An arginine on a helix marked the site on our target, a HIRAN protein from Prolixibacteraceae. We approached it with a nanobody, numbering each chain sequentially. Every structure and binding effect was computed rather than measured, and could be mistaken.

The target sequence: MNRFDFIKRIFLSGAAALVAKHAGAGVPERTTEIYLNSPYIAGFKYYNGSELEKHLKKNDELTLQRQPENPHDYFAVEVFRKNQKLGYLPRTDNKIVARMMDQGVKVKARIRSIDPEAQPFKRVKIRVYSEIKTGKM

The starting nanobody: DVQLVESGGGLVQPGGSLRLSCAASESIFRFNLMAWYRQGPGEQRELVAVIFSDGSTEYADSVKGRFTISRDNAKNMVYLLMSNLRPEDTAVYYCNRFRGSPWGQGTQVTVSS

That arginine, target Arg99, faced the binder's CDR2 loop, while the binder's framework lay along the target strand containing Ile34 and Tyr35. Each mutant was compared with the reference, the best design up to that point.

## Position 54

The sequence changing aspartate 54 to glutamine was predicted to bind more loosely. The aspartate had formed a salt bridge with target Arg99, which neutral glutamine cannot do. The mutant had no reliable pose, however, so the cause remained uncertain.

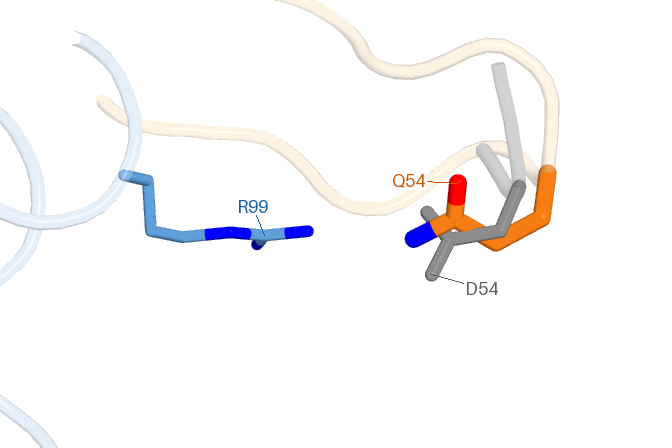
Aspartate 54 (gray) to glutamine (orange), overlaid on the reference pose beside target Arg99 (blue). Each close-up shows one of several predicted models, with close polar atoms joined by dashes; only those that persist from model to model count as bonds in the text.

## Position 59

According to the structural model, tyrosine 59 to histidine increased binding. The tyrosine had only grazed target Ile96, and histidine made no lasting contact. Elsewhere, binder Tyr37 settled against target Ile132, so the benefit was perhaps indirect. This mutant became the reference.

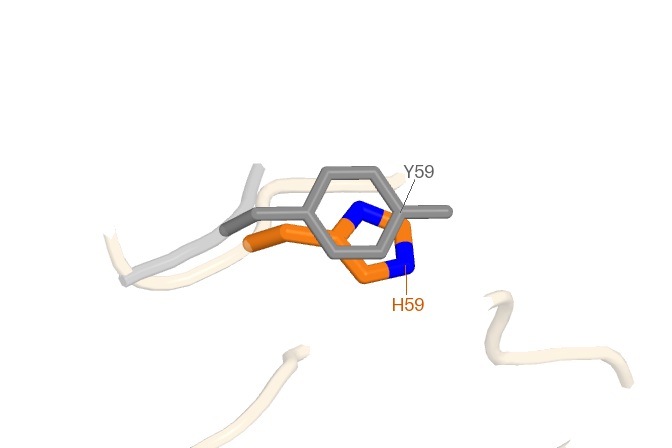
Tyrosine 59 to histidine, with no target residue close enough to draw.

## Positions 57, 98 and 101

Together, threonine 57 to alanine, phenylalanine 98 to asparagine and serine 101 to aspartate made the binder better at holding the target, according to the prediction. Position 57 had no steady contact before or after. In CDR3, Asn98 stayed against target Val105, gave up Met100 and hydrogen-bonded to Ser130, while position 101 lost its backbone bond to target Lys133. No single change could take the credit, and all three were carried forward.

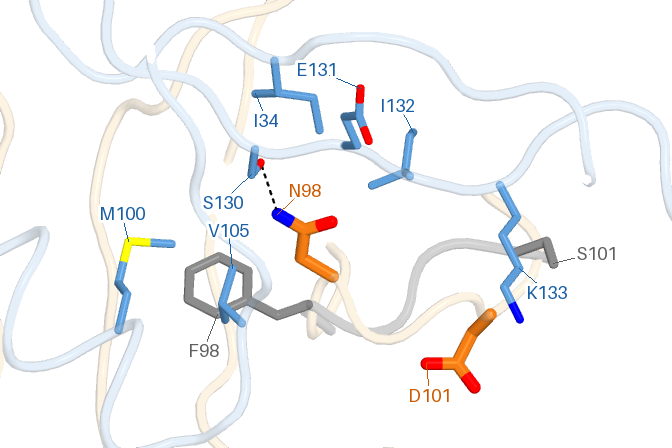
Phenylalanine 98 to asparagine and serine 101 to aspartate, near target Val105, Ser130 and Lys133.

## Position 58

Next we modeled glutamate 58 to isoleucine, and it appeared to impair binding severely. The glutamate had rested against target Lys95 and Ile96, forming a salt bridge with the lysine. Isoleucine gave no dependable pose, probably because hydrocarbon alone could not complement this positively charged patch.

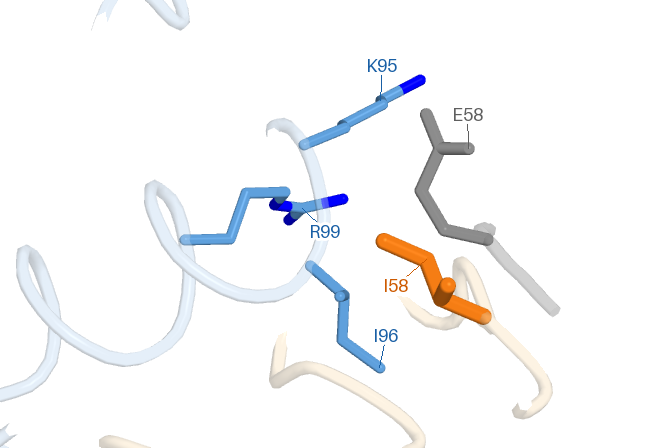
Glutamate 58 to isoleucine, with target Lys95, Ile96 and Arg99.

## Position 56

The sequence changing serine 56 to glutamate was predicted to bind far more loosely. Serine had hydrogen-bonded to target Arg99. An acid might seem a natural partner, yet no convincing complex emerged. Perhaps glutamate was too long, or crowded the binder's nearby acids.

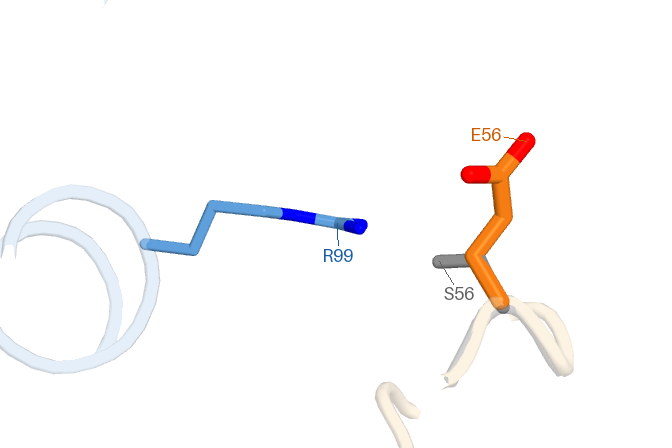
Serine 56 to glutamate, overlaid on the reference pose with target Arg99.

## Position 33

According to the structural model, leucine 33 to proline sharply decreased binding. This CDR1 leucine had nestled against target Met100 and Gln103. Proline, which is shorter and restricts the backbone, left the placement uncertain, plausibly because that packing was lost.

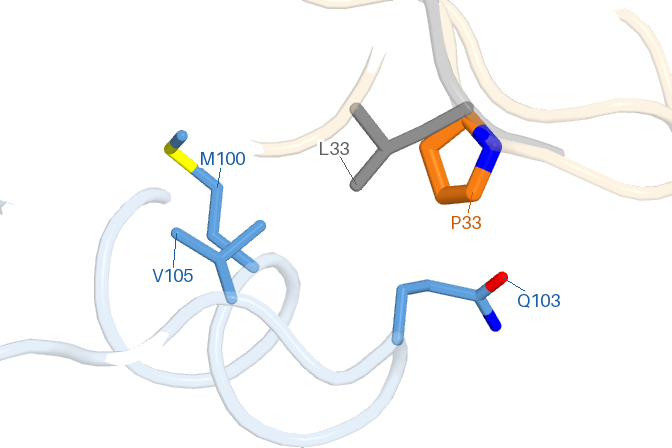
Leucine 33 to proline, overlaid on the reference pose with target Met100, Gln103 and Val105.

## Position 33 again

Leucine 33 to alanine made the binder much worse at holding the target, according to the prediction. Again there was no reliable pose. Alanine lacks proline's backbone constraints, so the shared problem seemed to be losing leucine's reach toward target Met100 and Gln103.

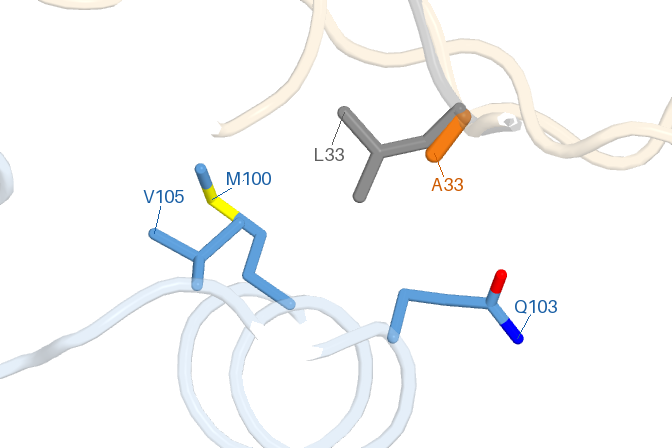
Leucine 33 to alanine, overlaid on the reference pose with target Met100, Gln103 and Val105.

## Position 54 again

We modeled aspartate 54 to valine, and it appeared to weaken binding greatly. In this reference the aspartate only brushed target Arg99, so contacts poorly explained why the mutant could not be placed. Branched valine may have suited the loop's shape badly.

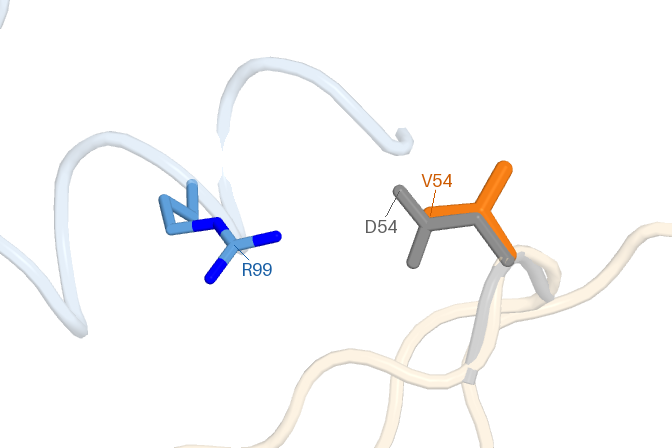
Aspartate 54 to valine, overlaid on the reference pose with target Arg99.

## Positions 31, 54 and 56

The sequence combining phenylalanine 31 to isoleucine, aspartate 54 to threonine and serine 56 to methionine was predicted to bind far more loosely, with no trustworthy pose. Phe31 and Asp54 had lightly touched target Gln103 and Arg99, respectively. Methionine lacks the hydroxyl that Ser56 offered that arginine, but the blame could not be isolated.

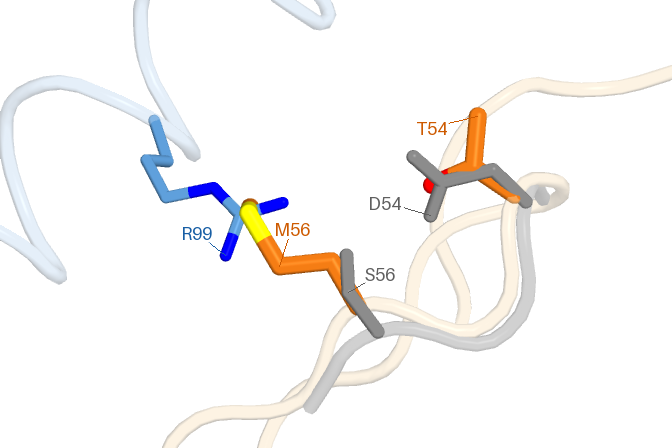
Aspartate 54 to threonine and serine 56 to methionine, overlaid on the reference pose with target Arg99.

## Position 52

According to the structural model, phenylalanine 52 to leucine greatly decreased binding. The CDR2 ring had lain against target Arg99, and aromatic faces pair well with arginine's flat, charged end. Leucine produced no dependable complex, suggesting that hydrophobicity alone was insufficient.

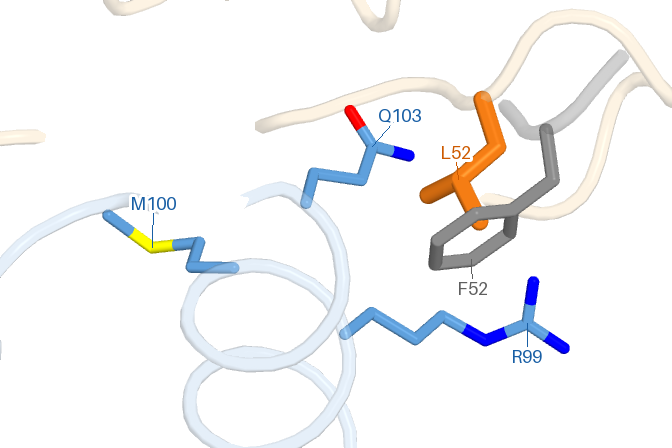
Phenylalanine 52 to leucine, with target Arg99, Met100 and Gln103.

## Position 52 again

According to the prediction, phenylalanine 52 to arginine made the binder much worse at holding the target. Like leucine, it removed the ring and left no credible pose. It probably added charge repulsion with target Arg99 too.

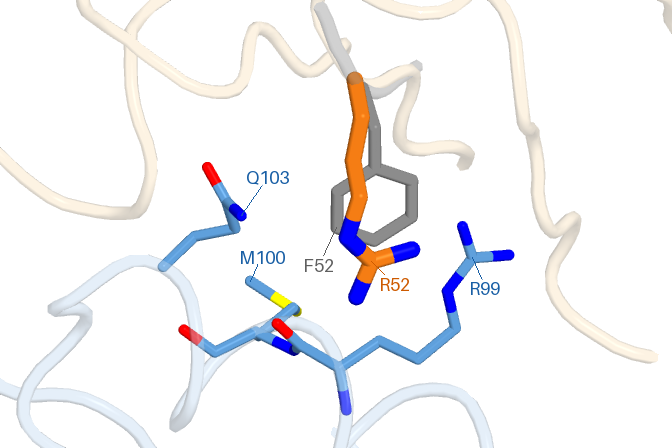
Phenylalanine 52 to arginine, overlaid on the reference pose with target Arg99, Met100 and Gln103.

## Position 31

We then modeled phenylalanine 31 to tyrosine, which appeared to impair binding severely. This CDR1 residue had only skimmed target Gln103, yet adding a hydroxyl left the pose unresolved. The contacts did not explain it.

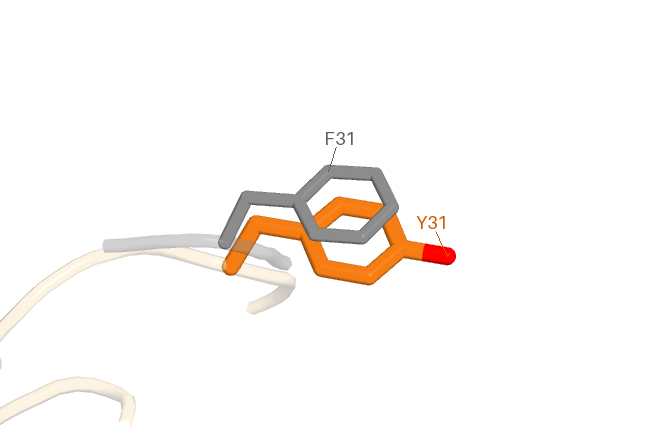
Phenylalanine 31 to tyrosine, with no target residue close enough to draw.

## Position 102

The sequence changing proline 102 to glycine was predicted to bind more tightly. The CDR3 proline had made no steady contact, whereas glycine brushed target Lys133, Thr134 and Gly135, and the pose shifted. Binder Tyr37 and Asn98 now met target Ile132, and binder Phe52 reached target Met100, although hydrogen bonds to target Ser130 and Gln103 disappeared. Glycine's flexibility may have allowed the resettling. This became the reference.

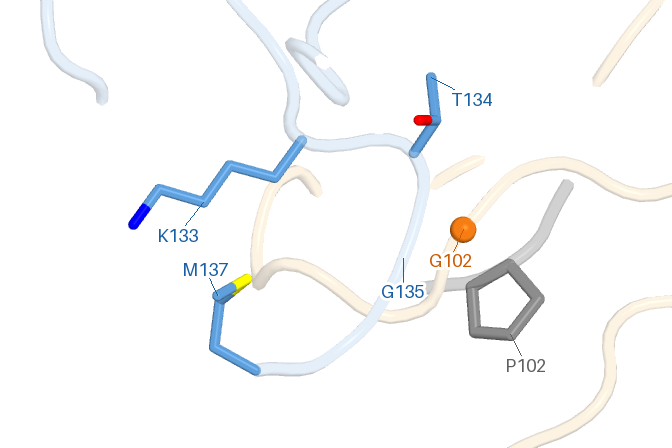
Proline 102 to glycine, with target Lys133, Thr134, Gly135 and Met137.

## Back to position 54

According to the structural model, aspartate 54 to proline increased binding. The aspartate had once more been salt-bridged to target Arg99, while proline made no lasting contact. Elsewhere, the binder's own Arg99 regained its hydrogen bond to the backbone of target Gln103. The salt bridge was thus dispensable here, and proline may have steadied the loop as glutamine and valine could not. We kept it.

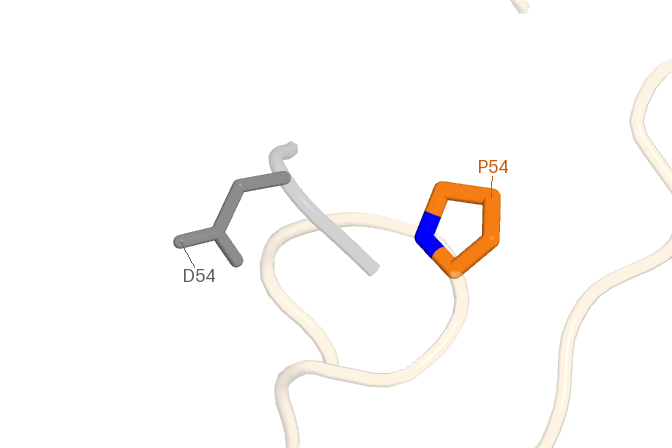
Aspartate 54 to proline, with the old binder overlaid on the new pose and no target residue close enough to draw.

## Position 102 again

Glycine 102 to proline made the binder much worse at holding the target, according to the prediction. Light contacts with target Thr134, Gly135 and Met137 vanished. The reversal supported the idea that this position needed flexibility or minimal bulk.

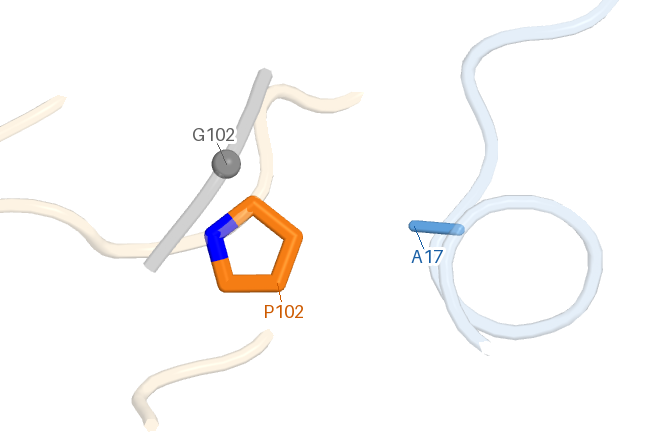
Glycine 102 to proline, with the old binder overlaid on the new pose and target Ala17 drawn.

## Positions 59, 98 and 101

We modeled histidine 59 to tyrosine, asparagine 98 to phenylalanine and aspartate 101 to serine together, and they appeared to impair binding greatly. Asn98 had sat against target Val105 and Ile132, His59 had grazed target Ile96, and Asp101 had no steady partner. Restoring the original residues left no reliable pose, though the individual effects could not be separated.

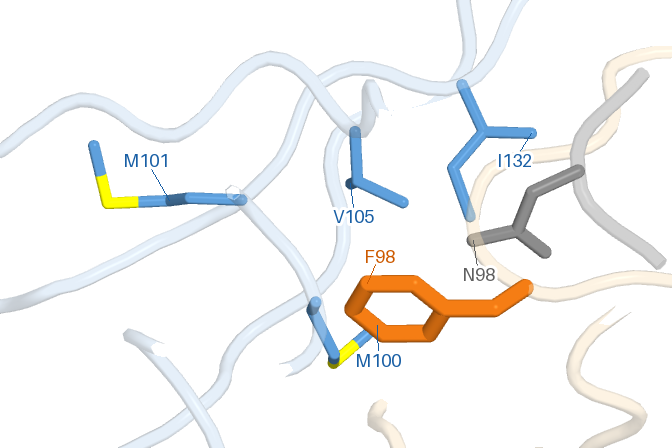
Asparagine 98 to phenylalanine, overlaid on the reference pose with target Met100, Val105 and Ile132.

## What the target asked for

The best design carried Pro54, Ala57, His59, Asn98, Asp101 and Gly102. It was predicted to bind far better than the starting nanobody, with a confidently modeled interface.

Its sequence: DVQLVESGGGLVQPGGSLRLSCAASESIFRFNLMAWYRQGPGEQRELVAVIFSPGSAEHADSVKGRFTISRDNAKNMVYLLMSNLRPEDTAVYYCNRNRGDGWGQGTQVTVSS

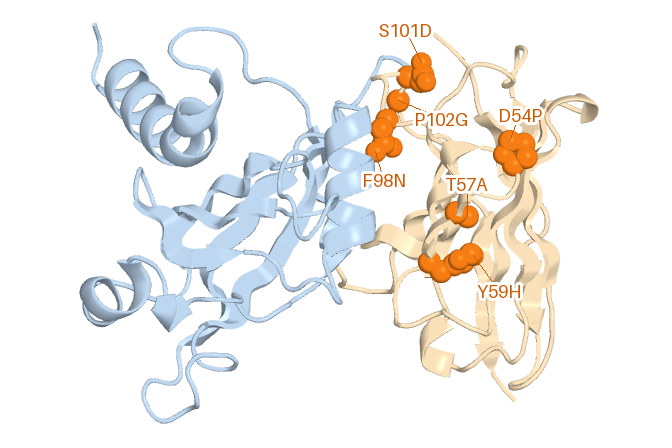
The final complex, with the target pale blue, the binder pale orange and changed side chains as orange spheres.

The predictions favored surrounding target Arg99 with an aromatic ring at binder position 52, a small hydrogen-bonding serine at 56 and a glutamate at 58, which also paired with target Lys95. They favored leucine's bulk at 33, against target Met100 and Gln103. The framework contacts were never varied directly: binder Arg45 and Leu47 made backbone bonds with target Tyr35, while binder Tyr37 and Trp103 covered target Ile34 and Ile132.

In the loops, the predictions preferred proline at 54 and glycine at 102, with His59, Asn98 and Asp101 retained as a group. They argued against shrinking Leu33, replacing Phe31 or Phe52, lengthening Ser56 or making position 58 hydrophobic, and against assuming that any acid placed near target Arg99 would help.